Scientist: The target is zebrafish thioredoxin domain-containing protein 17, and the binder is a nanobody, numbered sequentially along its chain.

Target: MSKYEEVAVHGYEEFCKAVSDRKGKEIFAYFSGDKDEHGKSWCPDCVKAEPVVRAELPHLPEGTVFIYCQVGDRPYWKDSNNDFKKTLKLTGVPTLLRYGTPQKLVEEECFKADLVRMMFTED

Starting nanobody: QWQLVESGGGLVQAGGSLRLSCTASGFTNSISIMGWYRQTAGNEREWVALIFSSGSAYYADSVKGRFTISRDNAKNTVYLQMNSLKPEDTAVYYCTAQVRESGTTWVDAYWGQGTPVTVSS

Predicted complex (target, then binder):
């Protein structure tokens, strides 16, 4: 048995608060286009990546934080001045990153299970 | 006390089939995700298939089209039908469950003891 914390947030402000509340903890963040009322993201790659990322979550070190962030609707994401692109320098969705480091997986990399596992288990 | 009990492993010839099952007991919360991992000697456990409580199923590329995962929520049991088996499928197969702790943000990840599968050529 292992334990990790999962925090679901919507938008940049909630993301920043979740990180701020968890200073000193190891944080991995997954950024996805918003889900509709049926639980499906407007982003086809995000739909494909989520089960792969969730399959690898049990490999997280004990006590690690996983933030699941819905970034906004498609018009918001396509705005090149959105907060995620400006401040976190995100270039696409999905993105999986180790917060506070340059380690990240972008778009199709997020549905390569061995890359996801390596990110979760690397020192 | 929780348990994940796997069964159905064994020795089979290439091209053959096996059906694995795993029954979860002693969990007080509903299990959101069940699935199967496998491990060969000297390697890390690798994901094979996952199934959500909704019935949505997902597969590693290496097994797509050959393996089918299914779930009986009433029995807390997950099944893996393995067809067209290859020697490369030889591994110990582990059942897994992911469960949210009631009233918290914590997720517990559980593994079973494993059931060995050997595919001979």
């Amino acid at each position: 048995m292992s334990k990790y914390e999962e925090v679901a947030v919507h938008g940049y402000e909630e993301f920043c608060k979740a990180v701020s509340d968890r200073k000193g903890k190891e944080i991995f963040a997954y950024f996805s286009g918003d889900k509709d009322e049926h639980g499906k993201s407007w982003c086809p790659d995000c739909v494909k990546a989520e089960p792969v990322v969730r399959a690898e979550l049990p490999h997280l070190p004990e006590g690690t934080v996983f933030i699941y962030c819905q970034v906004g609707d498609r018009p918001y994401w396509k705005d090149s001045n959105n907060d995620f692109k400006k401040t976190l320098k995100l270039t696409g969705v999905p993105t999986l990153l180790r917060y506070g480091t340059p380690q990240k997986l972008v778009e199709e990399e997020c549905f390569k299970a061995d890359l996801v596992r390596m990110m979760f288990t690397e020192d | 006390q929780w348990q994940l009990v796997e069964s159905g492993g064994g020795l089979v010839q290439a091209g053959g089939s096996l059906r694995l099952s795993c029954t979860a007991s002693g969990f007080t919360n509903s299990i959101s995700i069940m699935g199967w991992y496998r491990q060969t000697a000297g390697n890390e456990r690798e994901w094979v298939a996952l199934i959500f409580s909704s019935g949505s199923a997902y597969y590693a590329d290496s097994v797509k089209g050959r393996f089918t995962i299914s779930r009986d929520n009433a029995k807390n049991t997950v099944y893996l039908q393995m067809n067209s088996l290859k020697p490369e499928d030889t591994a110990v197969y582990y059942c897994t469950a992911q469960v949210r702790e009631s009233g918290t943000t914590w997720v517990d990840a559980y593994w079973g003891q494993g059931t060995p599968v050997t595919v001979s050529s």

Where is the site?

Colleague: Every structure and outcome here is predicted by a model, not measured. The nanobody's CDR3 pairs backbone to backbone with the target's N-terminal stretch, Ser2 to Glu6. Its other loops and framework cover a helical patch from Pro51 to His59. Each round mutates the best design so far, the reference.

Scientist: What does tyrosine 110 to valine do?

Colleague: Predicted affinity is about unchanged, so the reference stays. Either CDR3 side chain rests against the target's Met1, suggesting the ring is dispensable.

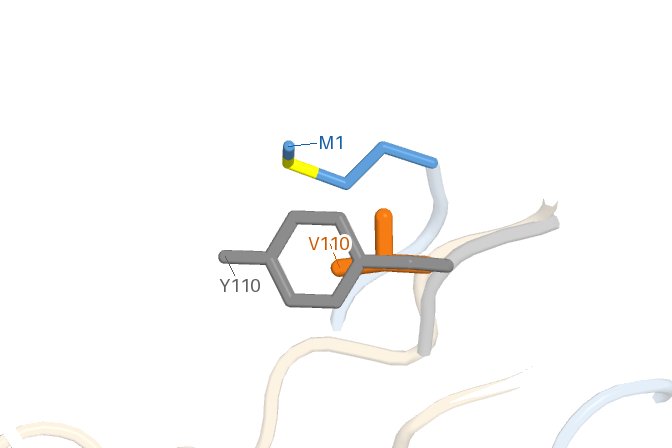
Tyrosine 110 to valine beside target Met1, with the old side chain gray, the new orange and the target blue. Only one of the repeated predictions is pictured each time, with dashes for its possible hydrogen bonds; only those that persist from model to model count as bonds in the text.

Scientist: And tyrosine 58 to phenylalanine with threonine 105 to asparagine?

Colleague: The pair is predicted to diminish binding. In the reference, CDR2's Tyr58 touches target Pro51, and CDR3's Thr105 hydrogen-bonds to target Glu5. The mutant cannot be placed reliably, leaving the cause unclear.

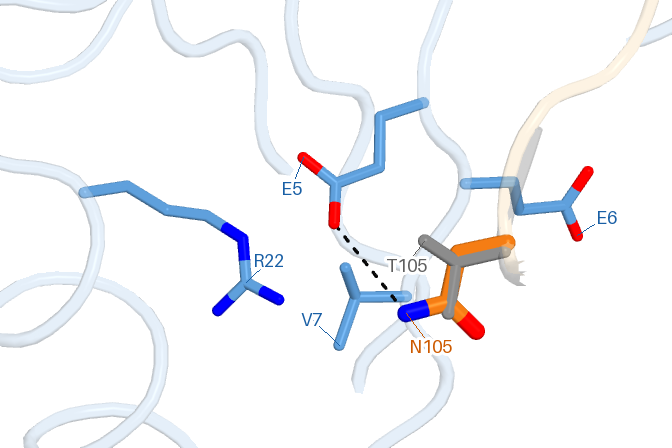
Threonine 105 to asparagine, with target Glu5, Glu6, Val7 and Arg22.

Scientist: Arginine 100 to threonine with alanine 109 to aspartate?

Colleague: Predicted affinity is far lower, and the pose uncertain. In CDR3, Arg100 normally forms a salt bridge with target Glu6, while Ala109 lies against target Pro58. A charge beside that nonpolar ring may be costly, but the mutations aren't separated.

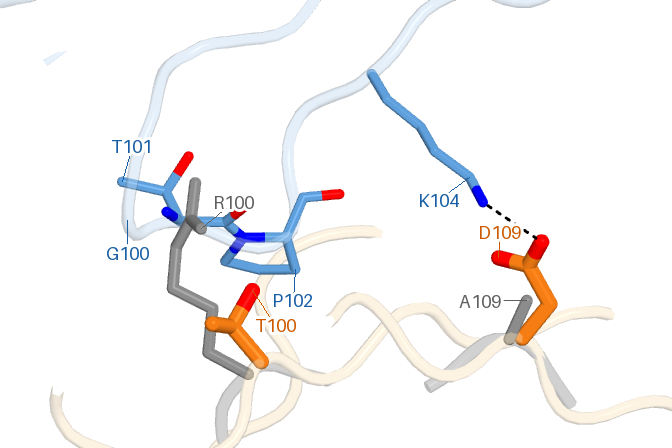
Arginine 100 to threonine and alanine 109 to aspartate, with the old binder overlaid on the new pose near target Gly100, Thr101, Pro102 and Lys104.

Scientist: What about threonine 105 to asparagine with aspartate 108 to tyrosine?

Colleague: Predicted affinity is slightly higher, and both enter the reference. Asn105 keeps the backbone pairing with target Glu6 but loses the hydrogen bond to Glu5. Where CDR3's Asp108 only grazes the target, Tyr108 lies against Met1 and Lys3. That packing may outweigh the losses, which include binder Glu101's salt bridge to Lys3.

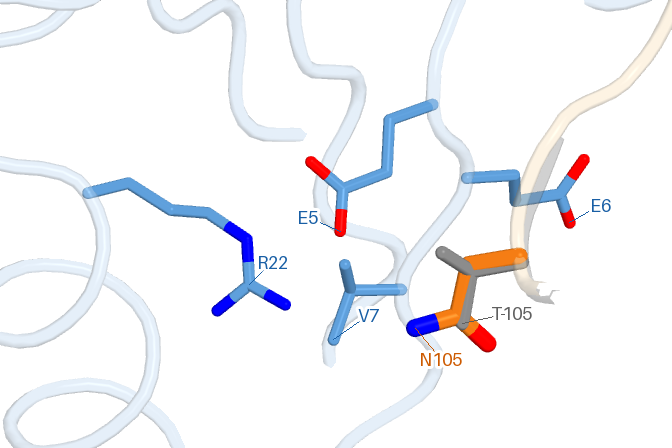
Threonine 105 to asparagine beside target Glu5, Glu6, Val7 and Arg22.

Scientist: Serine 56 to asparagine with serine 102 to proline?

Colleague: Predicted binding hardly moves, and neither is kept. These positions, in CDR2 and CDR3, make no lasting contact with the target before or after.

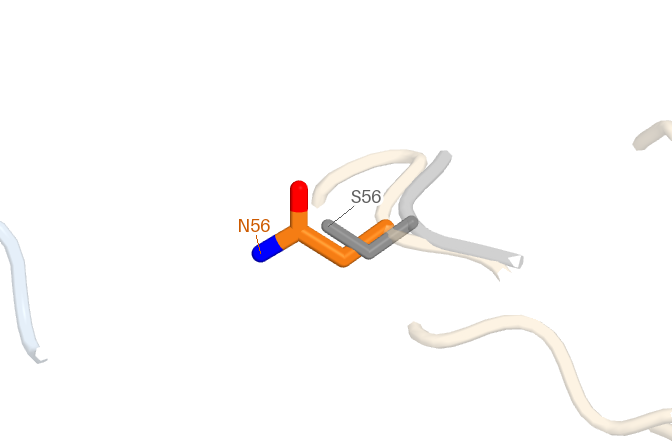
Serine 56 to asparagine, with no target residue close enough to draw.

Scientist: And serine 102 to proline alone?

Colleague: Predicted affinity is again level, so Ser102 stays. The loop seems to tolerate a rigid residue at this noncontacting position.

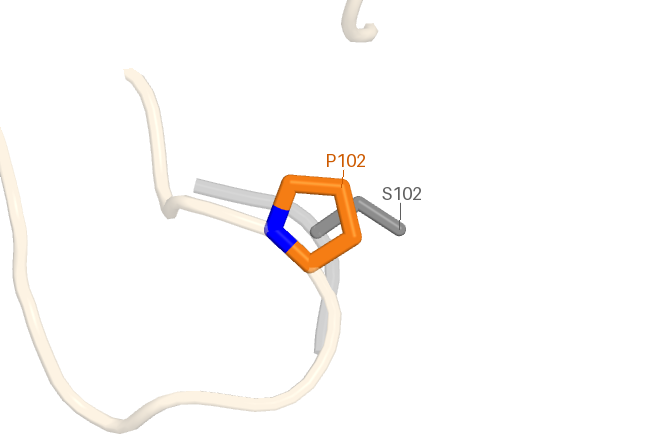
Serine 102 to proline, with no target residue nearby.

Scientist: Asparagine 105 to lysine with tryptophan 106 to aspartate?

Colleague: They are predicted to diminish binding sharply, leaving no dependable pose. CDR3's Trp106 spreads across the target's Lys3, Tyr4 and Glu5. A small, charged aspartate probably cannot replace that surface, though the lysine may contribute.

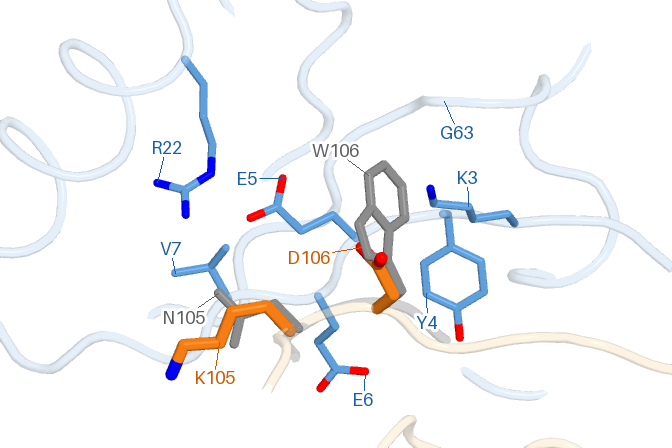
Asparagine 105 to lysine and tryptophan 106 to aspartate, with target Lys3 through Val7, Arg22 and Gly63.

Scientist: How about leucine 50 to lysine with tryptophan 106 to arginine?

Colleague: Predicted affinity is much lower, and the placement doubtful. CDR2's Leu50 normally covers target Ala55, so both mutations put charges where hydrophobic side chains pack. Either could be responsible.

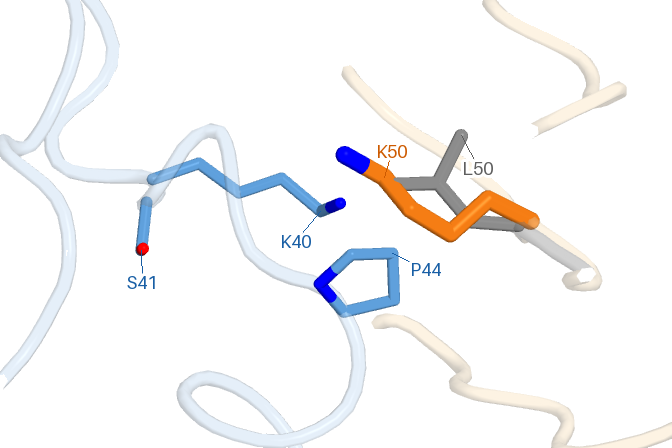
Leucine 50 to lysine, with the old binder overlaid on the new pose near target Lys40, Ser41 and Pro44.

Scientist: Asparagine 105 to phenylalanine with valine 107 to tryptophan?

Colleague: There is little change in predicted affinity, and the reference stands. Both aromatics preserve the backbone bonds to target Glu6 and Tyr4, although binder Gln98 loses its hydrogen bond to Tyr4. Pairing through the backbone may explain why such different side chains fit.

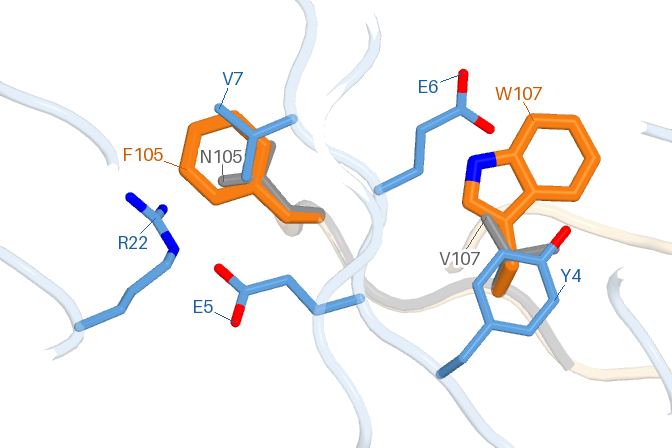
Asparagine 105 to phenylalanine and valine 107 to tryptophan, with target Tyr4 through Val7 and Arg22.

Scientist: Valine 107 to phenylalanine with alanine 109 to glutamine?

Colleague: Predicted affinity is far lower, with no trustworthy pose. Since position 107 can hold tryptophan, suspicion falls on glutamine, which may fit poorly where Ala109 pairs with target Ser2 and meets Pro58.

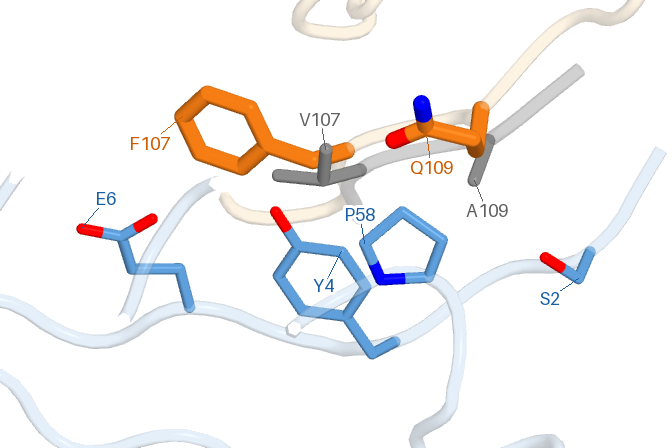
Valine 107 to phenylalanine and alanine 109 to glutamine, with target Ser2, Tyr4, Glu6 and Pro58.

Scientist: What about methionine 34 to tyrosine with arginine 100 to serine?

Colleague: Together they are predicted to boost binding greatly, and both join the reference. The contacts don't explain it: CDR1's position 34 stays off the target, and Ser100 gives up the salt bridge to target Glu6. The loops may settle differently, but neither mutation can be credited alone.

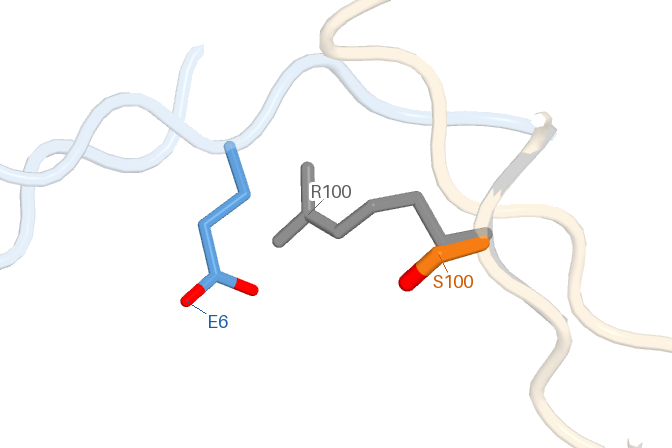
Arginine 100 to serine, with target Glu6.

Scientist: Serine 32 to aspartate?

Colleague: Predicted affinity is higher, making this the reference. Neither residue at this CDR1 position keeps contact with the target. A longer-range electrostatic effect is possible, but that is conjecture.

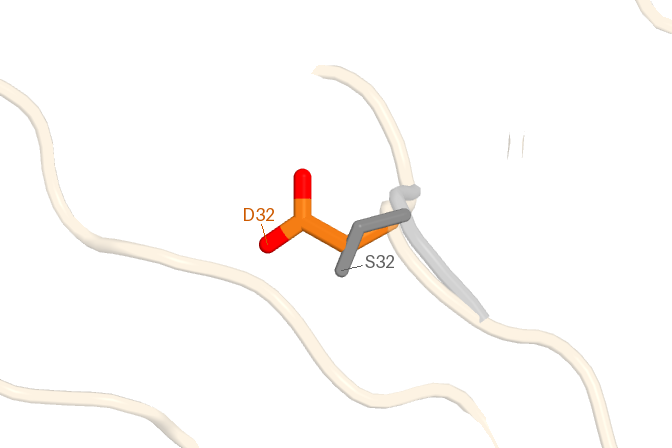
Serine 32 to aspartate, with no target residue within drawing range.

Scientist: And tyrosine 108 to serine?

Colleague: That is predicted to diminish binding. Serine only brushes target Ser2 and Lys3, losing tyrosine's packing against Met1 and Lys3, and binder Tyr110 also leaves Met1. This single mutation suggests the large ring is useful.

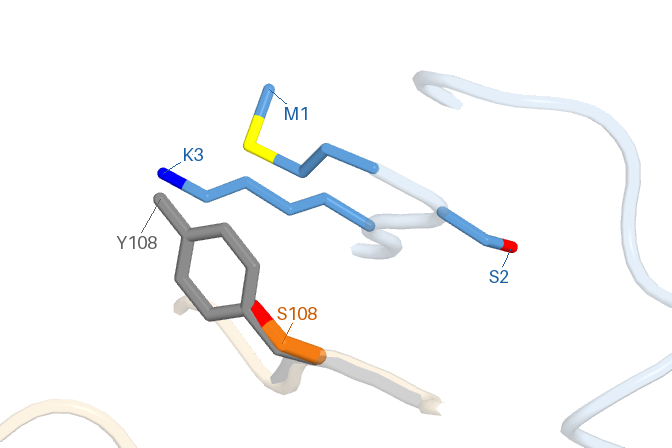
Tyrosine 108 to serine, with target Met1, Ser2 and Lys3.

Scientist: Tyrosine 108 to aspartate with alanine 109 to proline?

Colleague: Predicted affinity is much lower, and the pose is unresolved. Besides the loss of the tyrosine ring, proline lacks a backbone amide hydrogen and could disrupt the pairing with target Ser2.

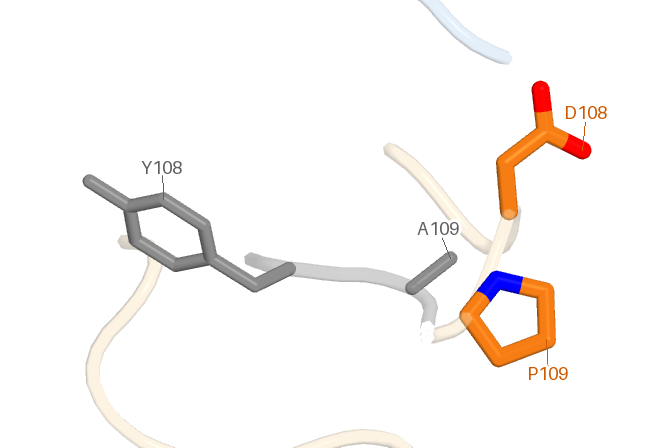
Tyrosine 108 to aspartate and alanine 109 to proline, with the old binder overlaid on the new pose and no target residue nearby.

Scientist: Tyrosine 58 to phenylalanine with glutamine 98 to arginine?

Colleague: Predicted binding is comparable, and neither is adopted. Phe58 still touches target Pro51, and CDR3's Arg98 retains glutamine's hydrogen bonds to target Tyr4 and the Arg54 backbone. Phe58 and Asn105 coexist here, so their poor showing in the second round may depend on the surrounding sequence.

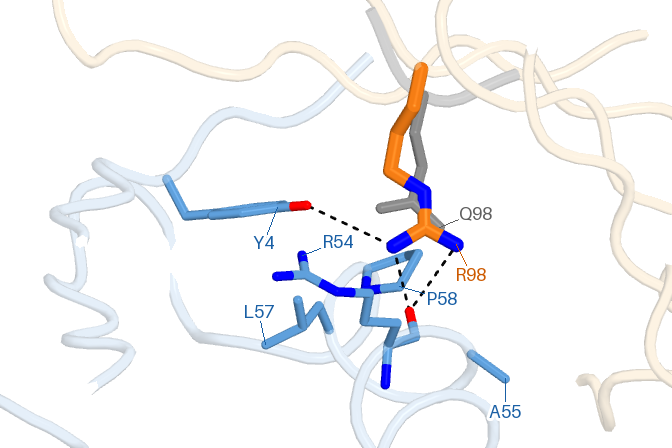
Glutamine 98 to arginine, with target Tyr4, Arg54, Ala55, Leu57 and Pro58.

Scientist: Alanine 109 to histidine with tyrosine 110 to glutamine?

Colleague: Predicted affinity is lower. Yet His109 keeps alanine's contacts and adds packing against target Ser2 and Tyr4, while Gln110 gains a hydrogen bond to the Met1 backbone. Binder Tyr37 stops packing against target Ala55, but the contacts offer no clear explanation.

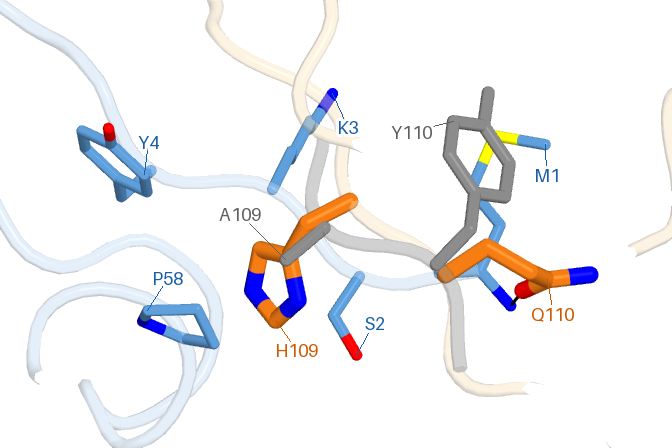
Alanine 109 to histidine and tyrosine 110 to glutamine, with target Met1 through Tyr4 and Pro58.

Scientist: Which design comes out best?

Colleague: The reference from the twelfth round, with predicted affinity far higher than at the start. It carries serine 32 to aspartate, methionine 34 to tyrosine, arginine 100 to serine, threonine 105 to asparagine and aspartate 108 to tyrosine.

Final nanobody: QWQLVESGGGLVQAGGSLRLSCTASGFTNSIDIYGWYRQTAGNEREWVALIFSSGSAYYADSVKGRFTISRDNAKNTVYLQMNSLKPEDTAVYYCTAQVSESGTNWVYAYWGQGTPVTVSS

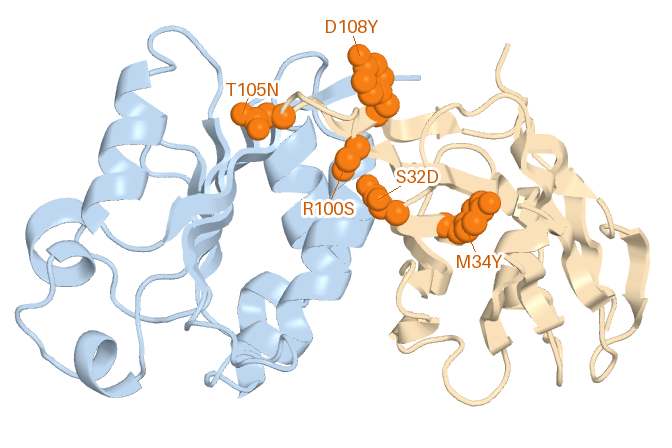
The final complex, with the target pale blue, the binder pale orange and the mutated side chains as orange spheres.

Scientist: So what does this target want from a binder?

Colleague: The predictions favor a CDR3 whose backbone at 105, 107 and 109 pairs with target Glu6, Tyr4 and Ser2. Side chains can vary at 105 and 107, while large aromatics at 106 and 108 cover the target's N-terminal stretch and a small alanine suits 109.

On the helical patch, they favor keeping binder Tyr37, Trp47 and Leu50 around Ala55, Phe52 against Arg54, an aromatic at 58 against Pro51, and Trp111 against Pro58. A hydrogen-bonding side chain at 98 links the two patches. Away from direct contact, they favor Asp32, and Tyr34 together with Ser100.

They argue against shrinking Tyr108 to serine and, although the evidence comes only from paired mutations, against charges at 50 or 106 and against replacing Ala109. Extra contacts alone do not guarantee higher predicted affinity.